# Designing a minibinder for a Haladaptatus DUF7344 protein

The target is a DUF7344 domain-containing protein from Haladaptatus sp. W1, possibly just one domain of it.

Target sequence: MNDGEHQHEAGEDTLSTAELHAVLMSEERRQVLQFFLERDESVATMNEVANHLAAPDGGFEEPERAKMALHHALLPKLADTGVLEYDSQSNRTRYRGHKRLEALLSVTSVA

The binder is an 86-residue minibinder with this starting sequence: SLSVEVEKEPDGKYAILRVKQPGFKLTARFPAKFAEPAARLVRNNPGVLKRPEDVAIALMLFVPRNEKEKPDIEISIEYLSEEESQ

Predicted starting complex, target first:
Amino acid sequence: MNDGEHQHEAGEDTLSTAELHAVLMSEERRQVLQFFLERDESVATMNEVANHLAAPDGGFEEPERAKMALHHALLPKLADTGVLEYDSQSNRTRYRGHKRLEALLSVTSVA
Amino acid sequence: SLSVEVEKEPDGKYAILRVKQPGFKLTARFPAKFAEPAARLVRNNPGVLKRPEDVAIALMLFVPRNEKEKPDIEISIEYLSEEESQ
Repeated sequence: MNDGEHQHEAGEDTLSTAELHAVLMSEERRQVLQFFLERDESVATMNEVANHLAAPDGGFEEPERAKMALHHALLPKLADTGVLEYDSQSNRTRYRGHKRLEALLSVTSVA
Repeated sequence: SLSVEVEKEPDGKYAILRVKQPGFKLTARFPAKFAEPAARLVRNNPGVLKRPEDVAIALMLFVPRNEKEKPDIEISIEYLSEEESQ
């Protein structure tokens, strides 16, 4: 029975420790995740994410390089974990989130 | 309660960080120059770093990779019963 009474923050983690580490090892994947954590909307276009990655503090010098990496590697890898969904036909991403991953990301970004 | 201790090895090249929280002890060995900042990272995040595996991930990401692209850190975790944690 989950009739509206159980909708508090999810406590259970769907990623193993090894999967969490693998996601967080890549600076580029951390930057993609940080993009979603800094905004209110869970849906973003690939162009919006690419512009974030190509910002002055980002790991890419230009958005076109970031778009190639997002389409071919970064978004598919993150989608495989279930942390986000990536529709390559529309080039849109829906962030699903993951509480433990977000907590680790906040600590390791040296805030 | 959280306990974080750090000490440098005699030759000054590496340090040992010892973390104890309810449920576990964690020992990490890494280059000595990261001793204080690594200890602060753990001390400042007790509500976030509740699981020993999360402490380990945070430390592995915090310590820069060596020339072989591996984190220069060794970690061991000992899980404690409720009685041992008191």

The site is helical, with the target's hydrophobic Leu24, Met25, Ala103, Leu104 and Val107 alongside its polar Thr17, His21 and Thr108 and positively charged Arg100. The binder meets it with two helices and the loop between them.

Every structure and binding outcome here is a computed prediction; nothing is measured. Mutations are always in the binder, and each mutant is compared with the baseline, the best design so far.

## 1. Arg51Trp and Asp54Val

Imagine the starting design with Arg51Trp and Asp54Val. How would its affinity compare?

Result: Predicted affinity is far lower, so the baseline stays. Binder loop residue Arg51 lies against target Arg100, while Asp54 in helix 2 forms a salt bridge with that arginine and touches target Leu104. The mutant cannot be placed reliably on the target. Losing the salt bridge is a plausible cause, but the bulky tryptophan could also contribute.

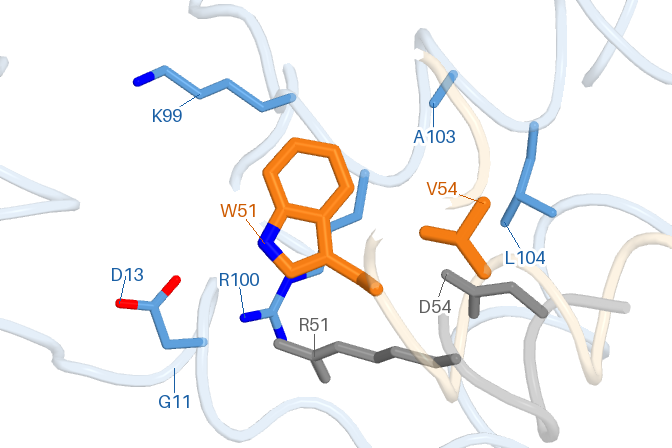
Arg51Trp and Asp54Val near target Asp13, Arg100 and Leu104, with old side chains gray, new ones orange and target residues blue. Throughout, dashed lines are the polar contacts of just the one model drawn; a bond that most other predictions lack is treated as absent in the text.

## 2. Glu82Pro

Does Glu82Pro reduce the binder's affinity for the target?

Result: No, predicted affinity seems steady, and the baseline is unchanged. Neither glutamate nor proline keeps contact with the target at this loop position, which probably explains the indifference.

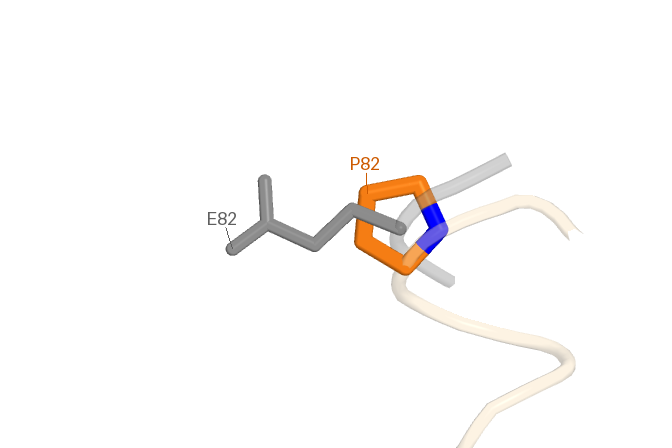
Glu82Pro, with no target residue close enough to be drawn.

## 3. Arg51Glu

Is there any binding penalty from Arg51Glu?

Result: Yes, a penalty is predicted, and the mutation is dropped. Binder Arg51 sits close to target Arg100, so reversing its charge might be expected to turn repulsion into attraction. Instead, the binding arrangement becomes uncertain, leaving no dependable contacts to explain the loss.

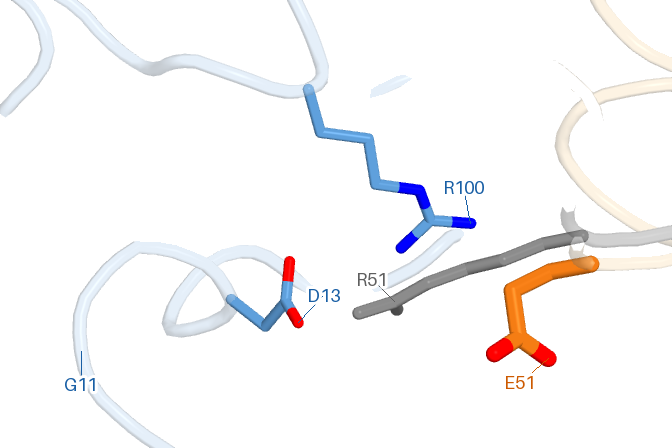
Arg51Glu near target Gly11, Asp13 and Arg100.

## 4. Pro64Ile

How would Pro64Ile change the interaction with the target?

Result: It is predicted to strengthen it, and this mutant becomes the baseline. Pro64 in binder helix 2 has no lasting target contact, whereas isoleucine grazes target Met25 and Arg30. Binder Met60 now reaches target Met25, and binder Leu61 reaches target Arg30. Binder Leu41 shifts from target Val107 to Thr108, while binder Leu49 and Ile57 lose target Val107 and Thr17, respectively. Proline cannot donate a backbone hydrogen bond, so replacing it may help the helix settle against the site.

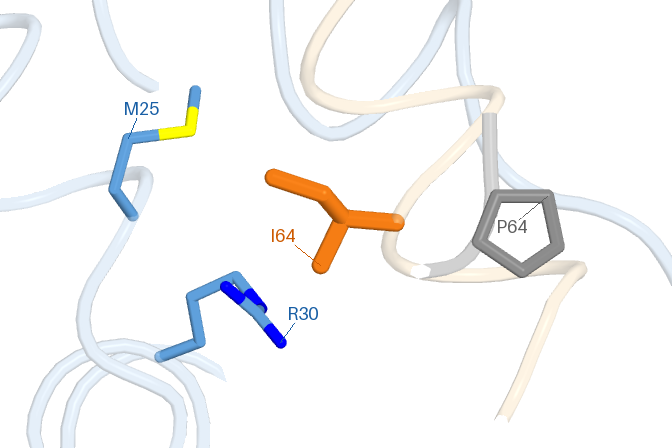
Pro64Ile near target Met25 and Arg30, with the old binder laid onto the new pose.

## 5. Asp54Ser and Leu61Val

Do Asp54Ser and Leu61Val give the target a stronger partner than the baseline?

Result: No, a weaker one is predicted, and neither is kept. Serine at binder position 54 reduces the salt bridge with target Arg100 to a hydrogen bond and loses target Leu104. Farther along helix 2, valine keeps leucine's contacts with target Leu24 and Thr108 but misses Arg30 and Leu105.

Binder Arg65 also loses hydrogen bonds to the target's Thr108 and Leu105 backbone, though binder Arg51 gains a salt bridge with target Asp13. Either shortened side chain could be responsible.

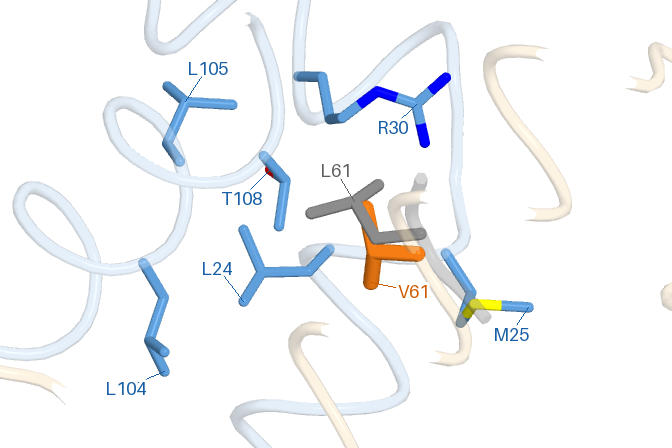
Leu61Val among target Leu24, Arg30, Leu105 and Thr108.

## 6. Met60Ser

Assume Met60Ser is introduced. Is binding predicted to drop?

Result: No, it is predicted to stay level, and the baseline keeps methionine. Met60 in binder helix 2 rests against target His21 and Met25, while serine touches only Met25. A long hydrophobic side chain appears unnecessary here.

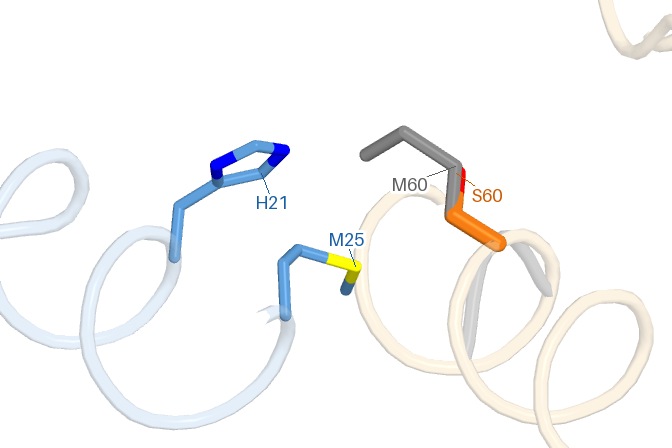
Met60Ser beside target His21 and Met25.

## 7. Leu61Arg

Imagine a binder that differs from the baseline only by Leu61Arg. How would its affinity compare?

Result: Computed affinity is far lower, so leucine stays. Binder Leu61 nestles against target Leu24, Arg30, Leu105 and Thr108. Arginine touches target Met25 and Thr108, hydrogen-bonds to the target's Leu24 backbone and forms a salt bridge with its Glu27. However, it also brings positive charge near target Arg30. That repulsion, plus the cost of putting a charge in a largely hydrophobic patch, probably outweighs the new polar bonds.

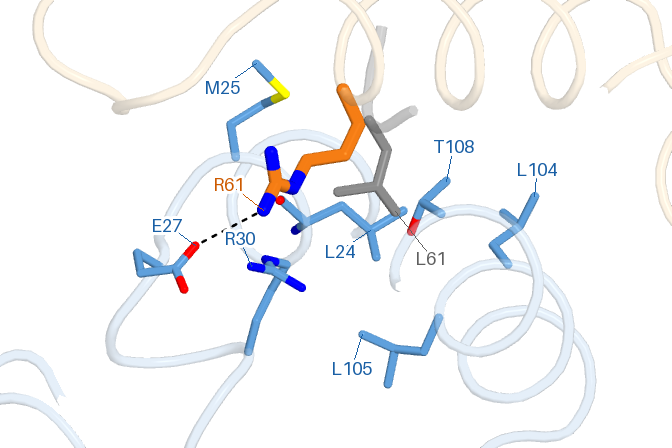
Leu61Arg among target Leu24, Met25, Glu27, Arg30 and Thr108.

## 8. Pro52Ala and Met60Glu

Do Pro52Ala and Met60Glu reduce the binder's affinity?

Result: No, predicted affinity increases, and both join the baseline. Glutamate at binder position 60 preserves methionine's contacts with target His21 and Met25 and adds a hydrogen bond to the histidine. Position 52, early in binder helix 2, has no consistent target contact before or after, but alanine could alter the backbone's preferences. Neither mutation is tested alone, so the credit cannot be assigned.

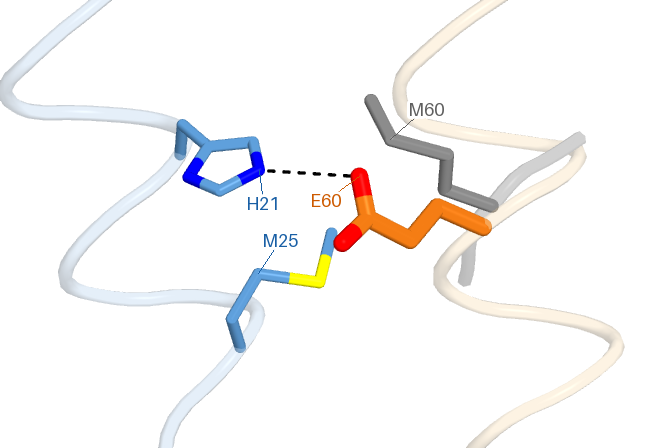
Met60Glu beside target His21 and Met25.

## 9. Asp54Gln and Ile57His

Is there any binding penalty from Asp54Gln with Ile57His?

Result: Yes, a large one is predicted, and both are discarded. In the baseline's helix 2, Asp54 pairs with target Arg100 and touches target Leu104, while Ile57 leans on target His21. The mutant has no trustworthy docked structure. Removing the negative charge, replacing a hydrophobic side chain with a polar ring, or both could account for this.

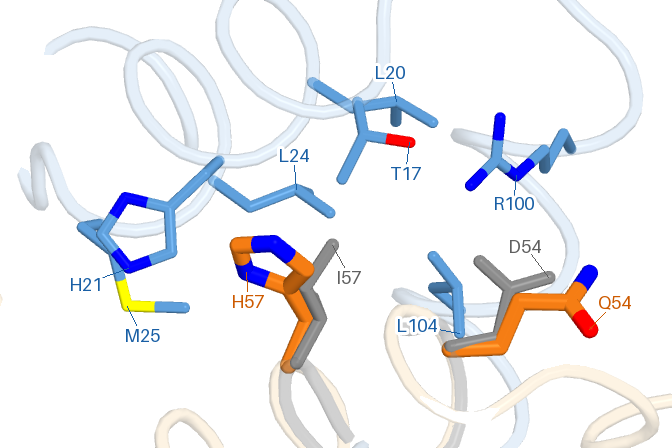
Asp54Gln and Ile57His near target His21, Arg100 and Leu104, with the mutant laid onto the earlier design's pose.

## 10. Glu60Lys

How would Glu60Lys change the interaction?

Result: The modelled strength is about the same, and the baseline keeps glutamate. Lysine gives up the hydrogen bond and packing with target His21 but still touches target Met25, which binder Ile64 now also presses against. Tolerance of a charge reversal suggests that the hydrogen bond is dispensable, and cautions against crediting it for mutant 8's gain.

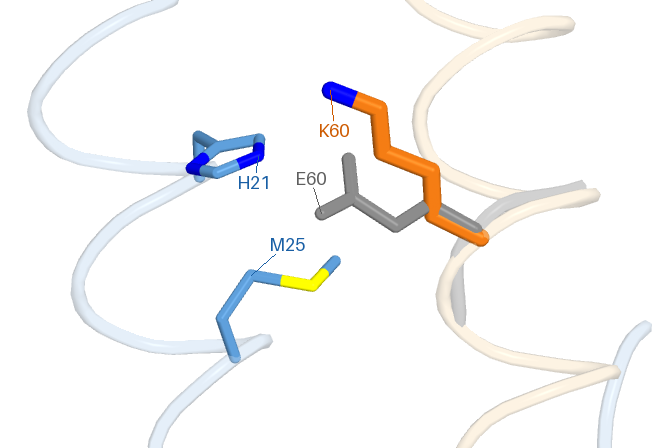
Glu60Lys beside target His21 and Met25.

## 11. Leu61Met

Does Leu61Met give the target a stronger partner?

Result: No, the prediction is a weaker partner, so the baseline stands. Methionine retains target Leu24 and Thr108 but trades target Arg30 for Met25. Binder Ile57 and Glu60 lose their packing against target His21, while binder Glu67 gains a hydrogen bond to target Ser26 and approaches the target's like-charged Glu28. Hydrophobicity alone seems insufficient: leucine's branched shape may seat the helix better.

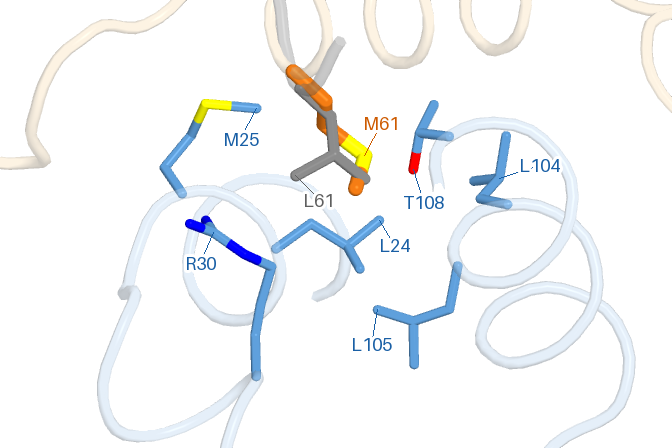
Leu61Met among target Leu24, Met25, Arg30 and Thr108.

## 12. Ile57Lys and Phe62Gln

Assume Ile57Lys and Phe62Gln are introduced. Is binding predicted to drop?

Result: Yes, it is predicted to drop sharply, and neither is carried forward. In the baseline's helix 2, Ile57 contacts target His21, and Phe62 brushes target Thr108 and Val110. With both made polar, the binder's placement is unresolved. The helix may need this hydrophobic surface for docking or for its own fold, though the two effects cannot be separated.

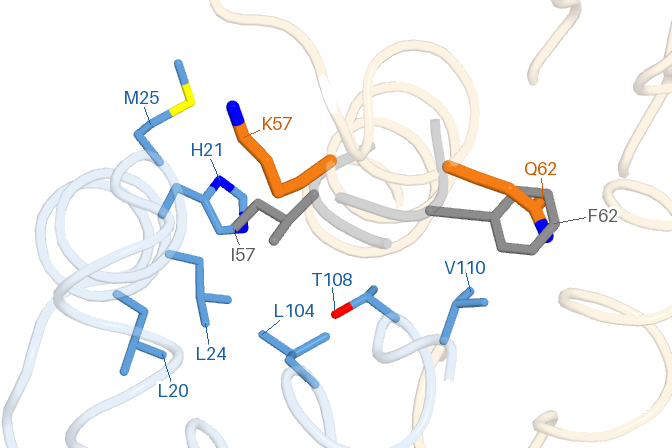
Ile57Lys and Phe62Gln near target His21, Leu104, Thr108 and Val110.

## 13. Ala58Leu

Imagine the baseline with only Ala58Leu added. How would its affinity compare?

Result: Predicted affinity is lower, so alanine remains. Ala58 in binder helix 2 only skims target Leu104 and Thr108. Leucine packs against both and against target Val107, and binder Ile57 gains contact with target Leu20. These added contacts do not explain the loss; one possibility is that leucine crowds a closely fitting part of the interface.

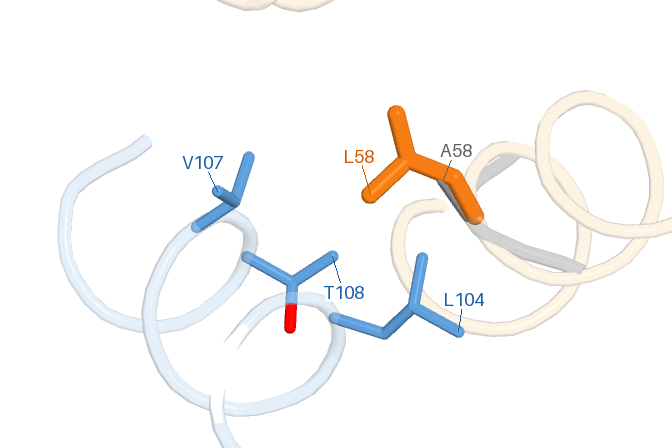
Ala58Leu facing target Leu104, Val107 and Thr108.

## 14. Leu41Ile and Asp54Glu

Do Leu41Ile and Asp54Glu reduce the binder's affinity?

Result: No, computed affinity seems steady, and the baseline is retained. At position 41 in binder helix 1, isoleucine touches target Val107 and Thr108 as lightly as leucine does. Glutamate loses aspartate's packing against target Arg100 and Leu104 but preserves the salt bridge. Among other shifts, binder Phe62 settles onto target Thr108 and Val110. Since every mutant that removes the charge at position 54 fares worse, charge may matter more than length, although each carries a second mutation.

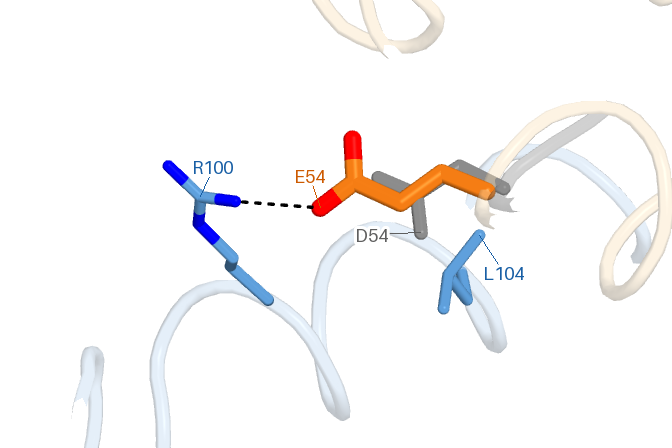
Asp54Glu beside target Arg100 and Leu104.

## 15. Arg51Asn and Glu60Lys

Is there any binding penalty from Arg51Asn with Glu60Lys?

Result: None is predicted, and no bonus either, so neither is adopted. In this baseline, binder Arg51 forms a salt bridge with target Asp13 and lies against target Arg100. Asparagine only just reaches that arginine, shedding an attraction and a repulsion that may roughly cancel. Lysine again loses target His21 and keeps target Met25, as in mutant 10.

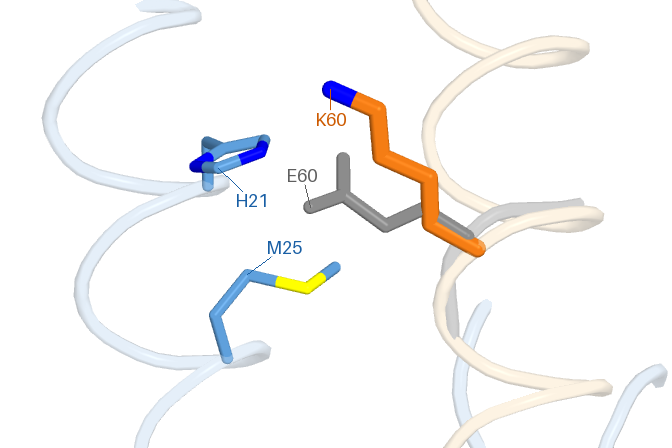
Glu60Lys near target His21 and Met25.

## 16. Leu41Met and Leu59Ile

How would Leu41Met and Leu59Ile change the interaction?

Result: They are predicted to strengthen it, and both enter the baseline. Where binder Leu41 only grazes target Val107 and Thr108, methionine lies firmly against them. Position 59 in binder helix 2 has no persistent target contact with either side chain. Binder Phe62 and Ile64 also gain packing against target Thr108 and Met25, respectively. Methionine's longer reach is a plausible explanation, but an indirect contribution from Leu59Ile cannot be excluded.

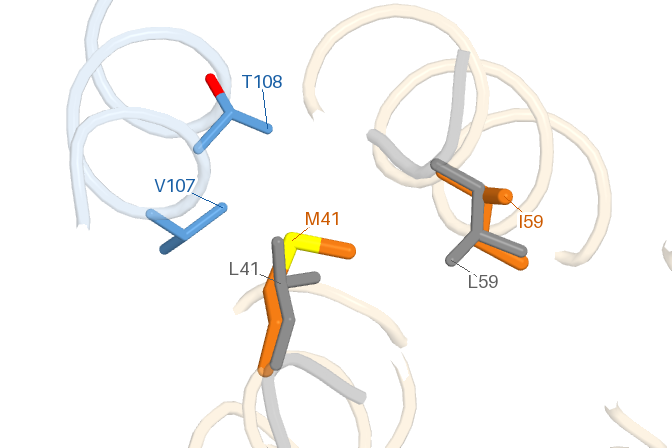
Leu41Met and Leu59Ile, with target Val107 and Thr108.

## What this target wants from a binder

The best design is mutant 16, which carries Leu41Met, Pro52Ala, Leu59Ile, Met60Glu and Pro64Ile. It is predicted to bind far better than the starting design, and its interface is modelled with confidence.

Final sequence: SLSVEVEKEPDGKYAILRVKQPGFKLTARFPAKFAEPAARMVRNNPGVLKRAEDVAIAIELFVIRNEKEKPDIEISIEYLSEEESQ

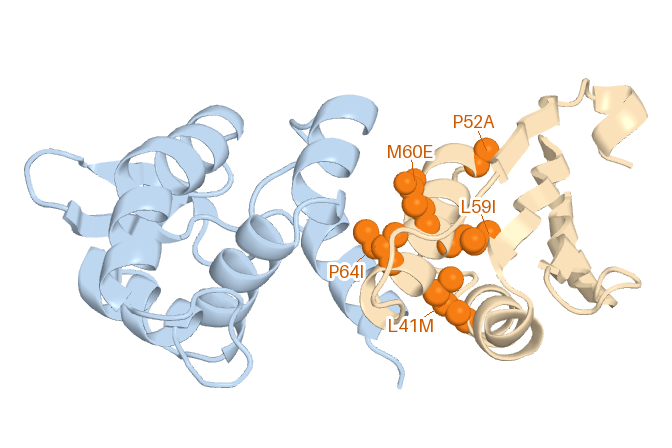
The whole final complex, with the target pale blue, the binder pale orange and side chains that differ from the start as orange spheres.

The predictions favor an interface carried by binder helix 2. The clearest preference is leucine at position 61, against target Leu24, Arg30 and Thr108. Alanine is favored over leucine at 58, and isoleucine over proline at 64. Paired mutations suggest, less firmly, an acidic residue at 54 facing target Arg100 and hydrophobic residues at 57 and 62 facing target His21 and Thr108.

Binder Met41, Asn45 and Val48 cover target Val107, and binder Arg65 hydrogen-bonds to the target's Thr108 and Leu105 backbone. Of these binder positions, only 41 is varied, with methionine favored alongside Leu59Ile. Binder position 60 accepts hydrophobic, polar or charged side chains, and 51 appears to accept arginine or asparagine.

The predictions argue against arginine or methionine at binder position 61, bulk at 58 and glutamate at 51, and more tentatively against removing the charge at 54 or making 57 polar. Throughout, fit seems to matter more than simply adding contacts.